# Shaping a nanobody against a DUF3019 protein

The binder covers a surface made mostly of beta strands on a DUF3019 domain-containing protein from Lacimicrobium. Hydrophobic side chains lie there among glutamates and exposed backbone groups. Every structure and binding effect described here is predicted by computation, not measured.

Target sequence: MRVYVKQKGLWLIILLILGWSQTIQAEQAGWRIKPNICVVEQMGDPCELKLNISLWGEIPDHSCLFLQDAMVECWAMPDKNISVTLEFREATVISMRDSDDRTLLQETLEVKSLSRIRQRVRTPWSVF

Starting nanobody: QVQLQESGGGLVQPGGSLRLSCAASGFTVSSYSNGWFRQAPGKEREFVAASAPGAGIKNYADSVKGRFTISTDNAKNTVYLQMNSLNSGDTAVYYCAANTNNGGLRRDPGYYGYWGQGTQVTVSS

Structure prediction before any mutation:
Amino acid sequence: MRVYVKQKGLWLIILLILGWSQTIQAEQAGWRIKPNICVVEQMGDPCELKLNISLWGEIPDHSCLFLQDAMVECWAMPDKNISVTLEFREATVISMRDSDDRTLLQETLEVKSLSRIRQRVRTPWSVF
Amino acid sequence: QVQLQESGGGLVQPGGSLRLSCAASGFTVSSYSNGWFRQAPGKEREFVAASAPGAGIKNYADSVKGRFTISTDNAKNTVYLQMNSLNSGDTAVYYCAANTNNGGLRRDPGYYGYWGQGTQVTVSS
Repeated sequence: MRVYVKQKGLWLIILLILGWSQTIQAEQAGWRIKPNICVVEQMGDPCELKLNISLWGEIPDHSCLFLQDAMVECWAMPDKNISVTLEFREATVISMRDSDDRTLLQETLEVKSLSRIRQRVRTPWSVF
Repeated sequence: QVQLQESGGGLVQPGGSLRLSCAASGFTVSSYSNGWFRQAPGKEREFVAASAPGAGIKNYADSVKGRFTISTDNAKNTVYLQMNSLNSGDTAVYYCAANTNNGGLRRDPGYYGYWGQGTQVTVSS
């Protein structure tokens, strides 16, 4: 009878743990927001936008949309395409949070000023 | 004690304009969520517009986009709803609402703890 100590089971456990870690990290929610930039005459001017939000991946039931810390809307099972009409005056964070208040998705809605750009740029209309 | 009093309702022709006022007492309108809701006969109360404290952040029902504007006058402690391009679908009792807990833009009327008595808006067809 041959007796030897081999840690073959340890290698299988290590491989299973590594596999589980990779599987757990592979799934992710995402979104696209159009538009995500607003151009105003001067900084501080209001911007009213209809935002079209396309969602994909796993979005938990009862997730809520926030503009900064202001709750906008919650869905039990949202459509993959959401529309909201919002007004804001400065760069503003929009986020999707789950029922445990954990941030799932986050994006900055930007505000740009025409007055700075318009004052610095000469038109190259002298070209044919 | 929080109190809300609407005014400015009335009869208007299609395409016309009205401005509703909501005089507030017992709180500062700039520190609270303020909303406008409406209810037509035989229908549920529906969201119109909301504003949150700071940054001029607002939420509108799609049906009023570009036609209605919520605003505040902090000196008068008053919330306004400017209504332009009115049509028969806008006929309803309009209610002012406020939430004292958090600055939210919620469409759910159950979010709001304080309500006015309402003002009638009628758009003649």

Numbering is sequential along each chain, without an antibody scheme. The nanobody's CDR2 loop and adjoining framework meet target residues T85 to E87, along with E48, K50, L67 and Q68. CDR3 lies along target A70 to E73. All replacements are in the binder, and each design modifies the running best, initially the starting nanobody.

## Design 1: K58->N + L105->K

In CDR2, K58 forms a salt bridge and a backbone hydrogen bond with target E87. In CDR3, L105 rests against target L67, A70 and V72, and its backbone bonds to that of M71.

The design ranks far worse, with no reliable binding pose. Losing a charge pair and putting lysine on a hydrophobic patch could each be responsible.

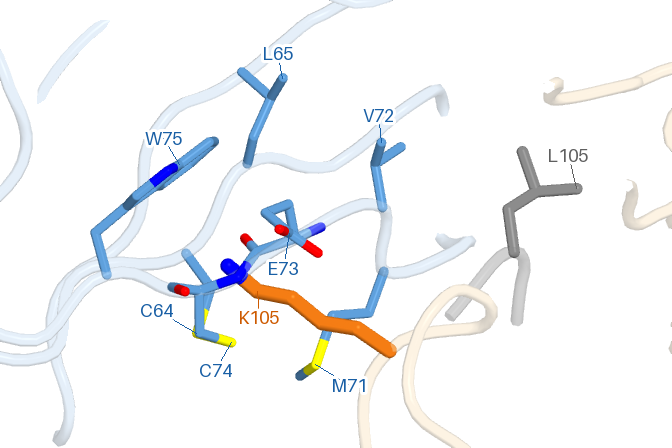
L105->K on the earlier pose near target M71, V72 and E73, with the old side chain gray, the new one orange and target residues blue. Throughout, dashed lines are the polar contacts of just the one model drawn; some don't hold up in repeat predictions, and the text doesn't count them.

## Design 2: A55->L + L105->I

A55 in CDR2 only grazes target R89 and E90, while L105 covers the hydrophobic patch.

This pair is predicted to diminish binding greatly, and the binder's placement becomes uncertain. Isoleucine branches closer to the backbone than leucine and may fit differently, but the added bulk at 55 is also a candidate.

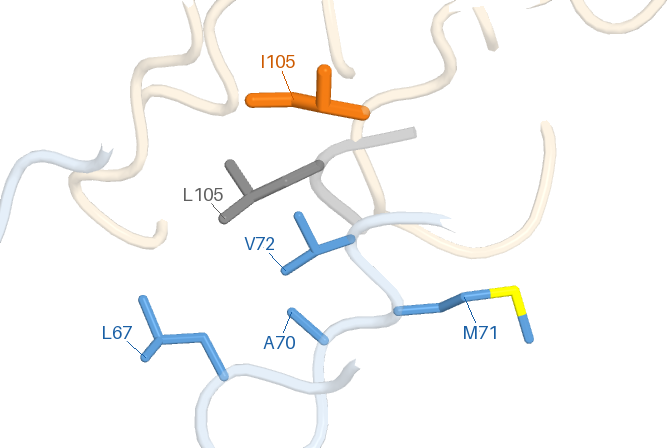
L105->I beside target L67, A70, M71 and V72.

## Design 3: K58->I + L105->M

K58 pairs with target E87, and L105 contacts target L67, A70 and V72.

By the score, the result is far inferior. No dependable complex emerges. Methionine keeps 105 hydrophobic, so its different shape or the missing charge at 58 may be the cause.

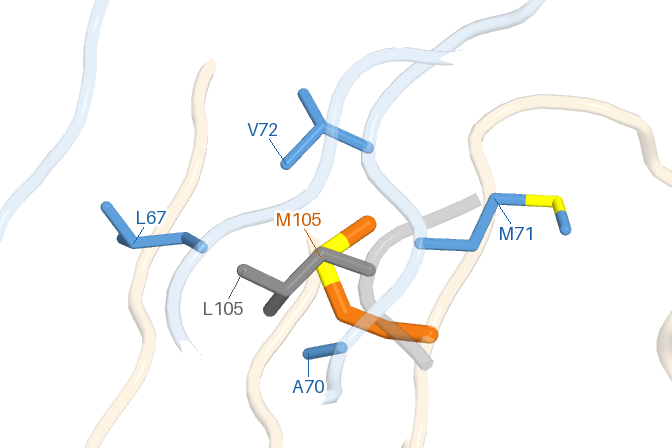
L105->M on the earlier pose, with target L67, A70, M71 and V72.

## Design 4: L105->I + G110->K

L105 sits on the hydrophobic patch, whereas G110 in CDR3 has no lasting contact with the target.

The variant ranks much worse and lacks a trustworthy pose. Glycine allows backbone angles that other residues resist, so lysine might reshape the loop, apart from any cost at 105.

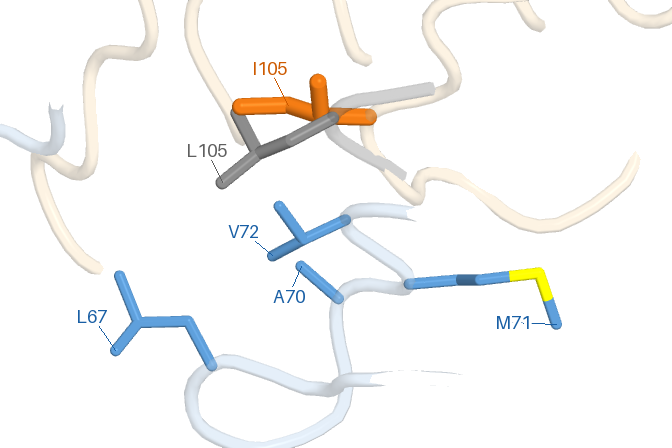
L105->I overlaid on the earlier pose near target L67, A70, M71 and V72.

## Design 5: A55->T + N59->S

Both positions belong to CDR2: A55 brushes target R89 and E90, and N59 leans on target L86.

Predicted binding is sharply diminished, and the docking is unresolved. Serine may be too short to reach L86, although the threonine's effect cannot be separated.

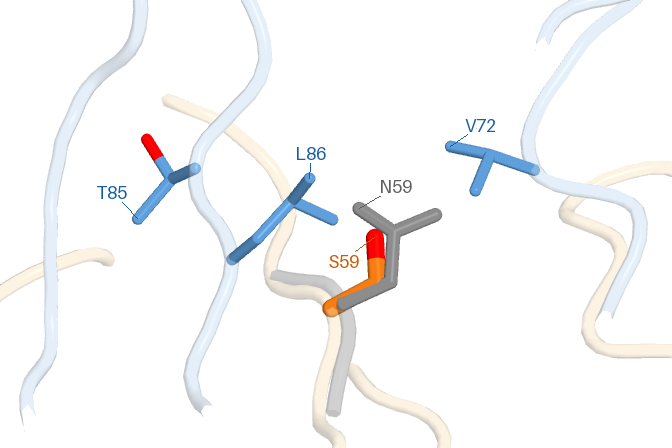
N59->S on the earlier pose, with target V72, T85 and L86.

## Design 6: A52->S + L105->M

A52 in CDR2 lightly touches target A70, part of the patch under L105.

The design is far inferior by the score, with no convincing placement. A polar hydroxyl and a more flexible side chain may both unsettle packing around A70.

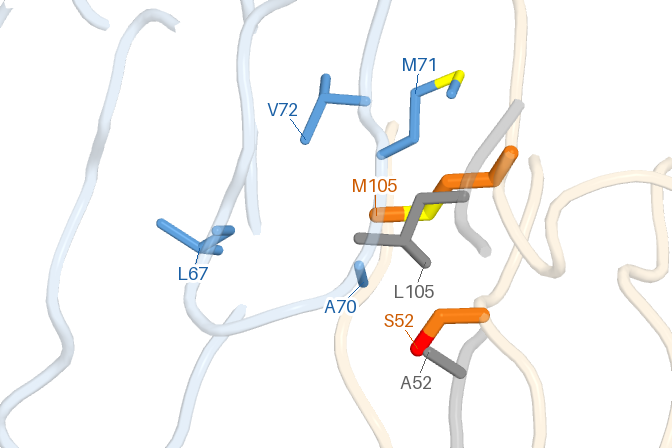
A52->S + L105->M beside target L67, A70, M71 and V72.

## Design 7: I57->V + G103->S

I57 in CDR2 lies against target L67 and Q68. G103 in CDR3 skims target D69 and A70.

This design ranks about the same, so the starting nanobody remains the running best. V57 keeps L67 but loses Q68, and S103 just reaches target M71. Isoleucine's contact with Q68 seems to contribute little, unless serine offsets its loss.

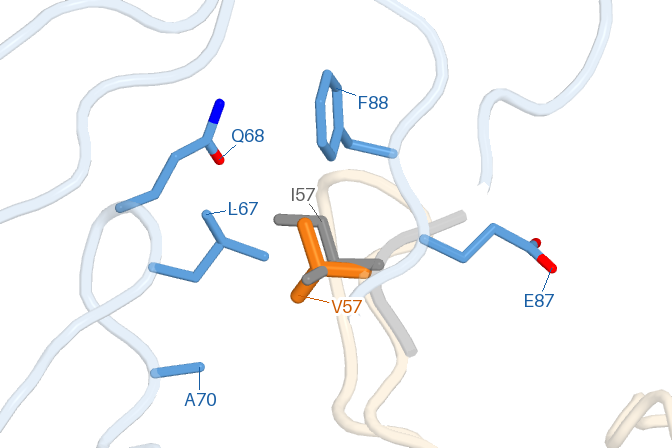
I57->V among target L67, Q68, A70, E87 and F88.

## Design 8: G104->A + R107->F

Within CDR3, G104 makes faint contact with target A70 and M71, and R107 rests on target E73.

Together, the replacements are predicted to diminish binding severely. No pose is well supported. Phenylalanine is plausibly a poor neighbor for the charged E73, though alanine may contribute.

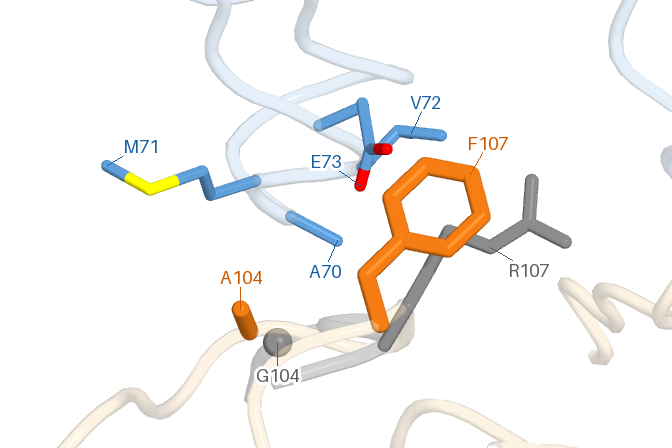
G104->A + R107->F on the earlier pose along target A70 to E73.

## Design 9: I57->F + G103->N

I57 touches target L67 and Q68, while G103 hardly meets target D69 and A70.

The design ranks far better and becomes the running best, carrying both replacements forward. F57 retains L67 and Q68 and also reaches target F88 and T92. N103 only grazes target D69, A70 and M71, and binder R106 loses its backbone hydrogen bond to M71. The ring's broader packing is the likeliest explanation, but neither replacement is tested alone.

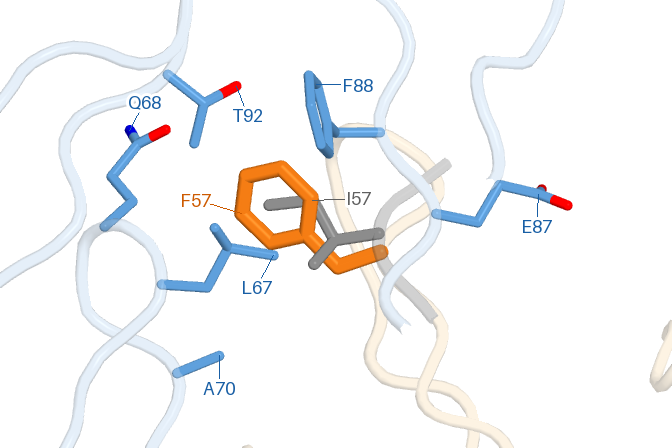
I57->F with target L67, Q68, F88 and T92.

## Design 10: A52->D + L105->V

A52 sits at the edge of target A70. L105 now contacts target A70 and V72 and keeps its backbone bond to M71.

Against the new running best, this pair is far inferior by the score and has no reliable pose. Aspartate may be costly to bury beside the hydrophobic patch, and valine may cover too little of it.

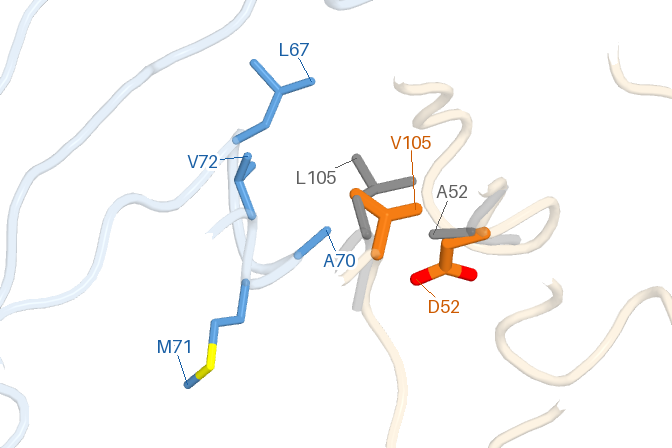
A52->D + L105->V on the earlier pose near target L67, A70, M71 and V72.

## Design 11: F57->A + K58->A

F57 spans target L67, Q68, F88 and T92. K58 forms its salt bridge with target E87, but also lies near the like-charged target R89.

Trimming both ranks much worse. A57 touches only L67. A58 keeps its packing and backbone bond with E87 but loses the salt bridge, while binder Y60 gains packing and a hydrogen bond there. Backbone pairing apparently cannot make up for the two missing side chains.

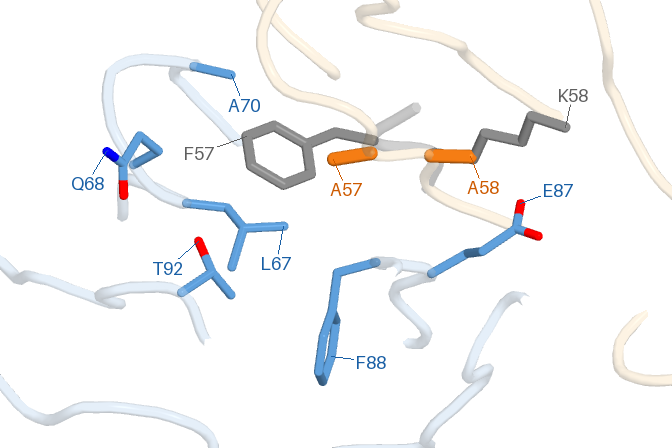
F57->A + K58->A with target L67, Q68, E87, F88 and T92.

## Design 12: K58->L + R106->I

K58 engages target E87, and R106 in CDR3 lies against target M71 and C74.

The change is predicted to diminish binding greatly, leaving the complex poorly defined. Removing two positive charges probably suits this acidic surface badly.

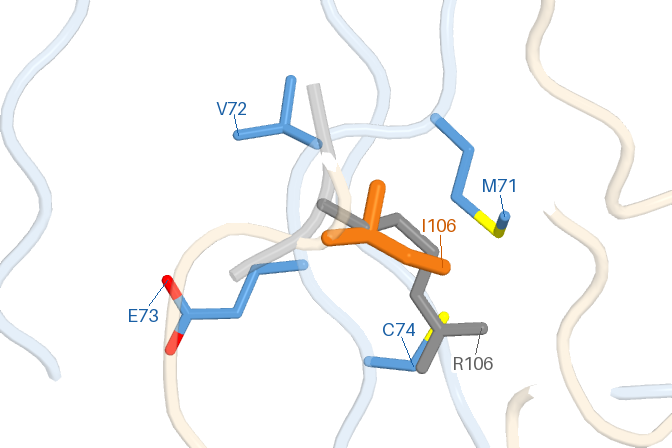
R106->I beside target M71, V72, E73 and C74.

## Design 13: A55->E + K58->N

A55 borders target R89 and E90, close to where K58 pairs with target E87.

This variant ranks far worse, and its orientation is uncertain. Asparagine cannot form the salt bridge, and the new glutamate may be repelled by E90 despite the nearby R89.

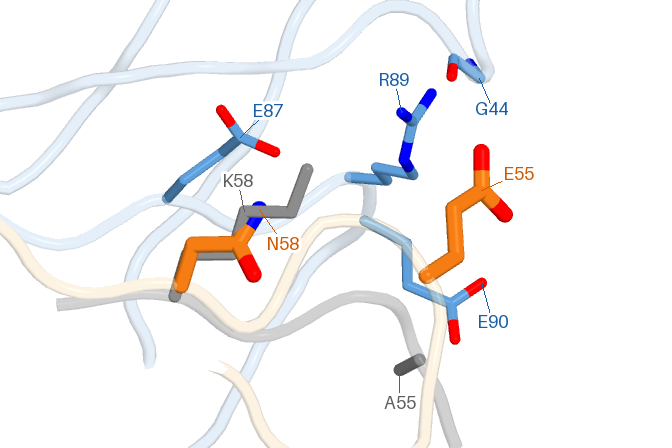
A55->E + K58->N on the earlier pose near target E87, R89 and E90.

## Design 14: F57->W + K58->L

F57 nestles among target L67, Q68, F88 and T92, and K58 supplies the charge opposite target E87.

The outcome is far inferior by the score, without a credible pose. Tryptophan may be too large, but the lost salt bridge could also explain the result.

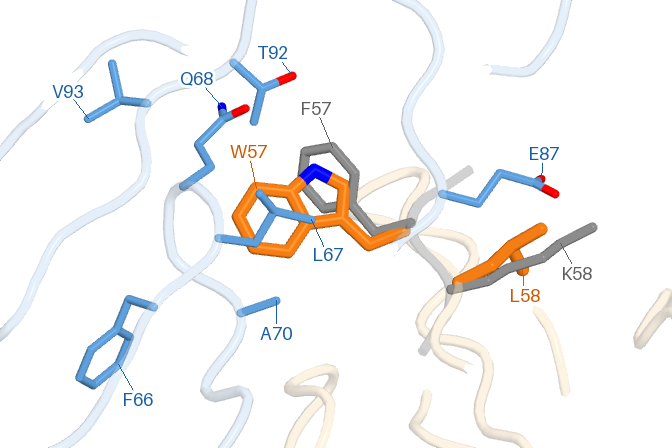
F57->W + K58->L on the earlier pose near target L67, Q68, E87 and T92.

## Design 15: S33->A + F57->I

S33 in CDR1 has no persistent target contact. F57, which returns here to its starting identity, touches target L67, Q68, F88 and T92.

Predicted binding is greatly diminished, and no clear pose remains. Losing the ring probably costs packing, yet the starting nanobody docks with isoleucine, so the contacts do not fully explain this.

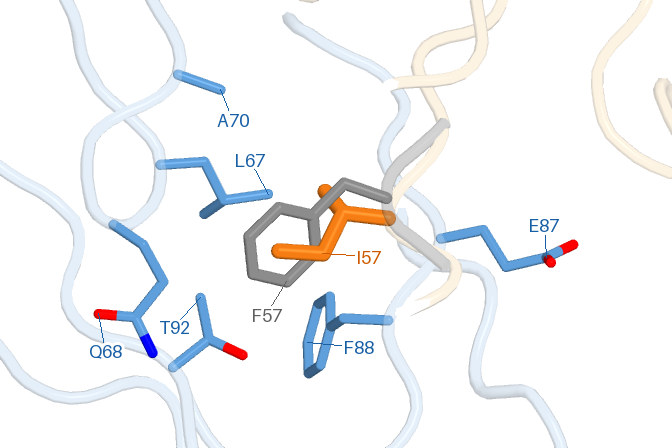
F57->I among target L67, Q68, F88 and T92.

## Design 16: G104->D + R107->S

G104 brushes target A70 and M71, and R107 lies against target E73.

The design is superior by the score, and both replacements join the running best. D104 packs against target M71 and hydrogen-bonds to its backbone, while S107 hydrogen-bonds to E73. Elsewhere, binder L105 regains target L67, binder K58 is no longer close to target R89, and binder D62 loses a hydrogen bond to target T85.

Design 8 places nonpolar side chains at these same positions. The contrast suggests that well-placed hydrogen bonds help here, even though the binder becomes more negative.

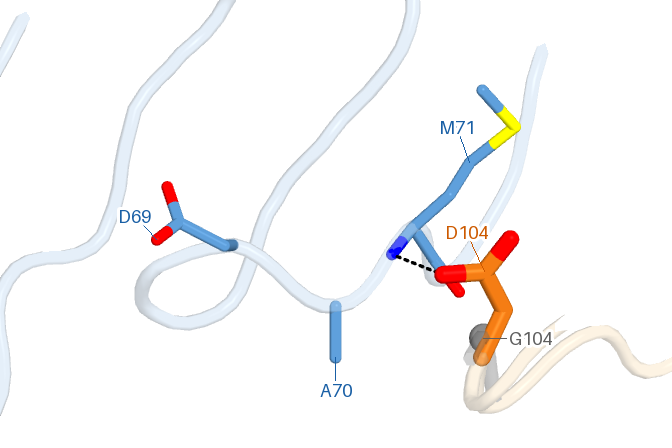
G104->D beside target D69, A70 and M71.

## Design 17: F57->I + L105->I

F57 contacts target L67, Q68, F88 and T92, and L105 covers target L67, A70 and V72.

The pair ranks worse and is not kept. I57 holds L67 and F88 but loses Q68 and T92. I105 loses A70 while preserving its other packing and the backbone bond to target M71. Isoleucine can therefore be accommodated at both sites in this background, and reduced coverage probably explains the decline.

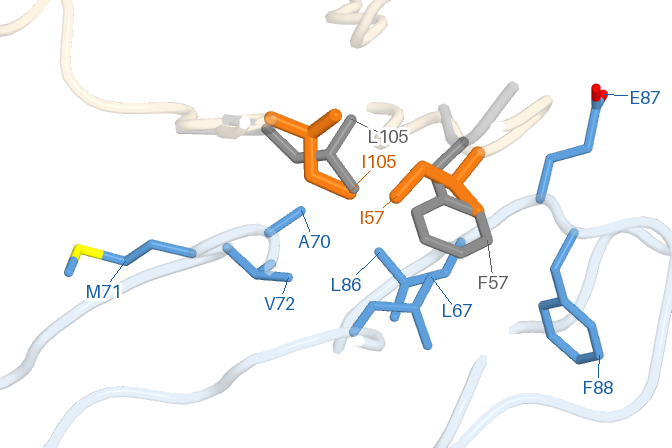
F57->I + L105->I with target L67, A70, M71, V72 and F88.

## The overall best and what this target wants

Design 16 is the overall best and ranks far better than the start, with a confidently predicted interface. It carries I57->F + G103->N + G104->D + R107->S.

Final sequence: QVQLQESGGGLVQPGGSLRLSCAASGFTVSSYSNGWFRQAPGKEREFVAASAPGAGFKNYADSVKGRFTISTDNAKNTVYLQMNSLNSGDTAVYYCAANTNNNDLRSDPGYYGYWGQGTQVTVSS

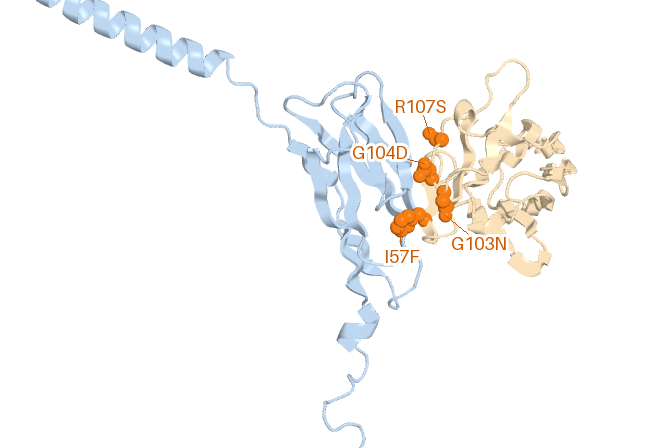
The whole final complex, with the target pale blue, the binder pale orange and side chains that differ from the start as orange spheres.

The predictions favor two hydrophobic anchors around target L67: phenylalanine at binder position 57, reaching target F88 and T92, and leucine at 105, covering target A70 and V72. Backbone hydrogen bonds from binder K58, Y60 and L105 to target E87, T85 and M71, respectively, align the chains.

Around these anchors, the favored pattern is polar: lysine at 58 for target E87, aspartate at 104 for the backbone of target M71, and serine at 107 for target E73. Binder N59 rests on target L86, and the framework adds contacts with target E48 and K50, including a salt bridge from binder D62 to K50.

The predictions disfavor designs that remove the charge at 58, replace leucine at 105, exchange the phenylalanine at 57, or put nonpolar side chains at both 104 and 107. Because every design changes two residues at once, each single-position preference remains an inference.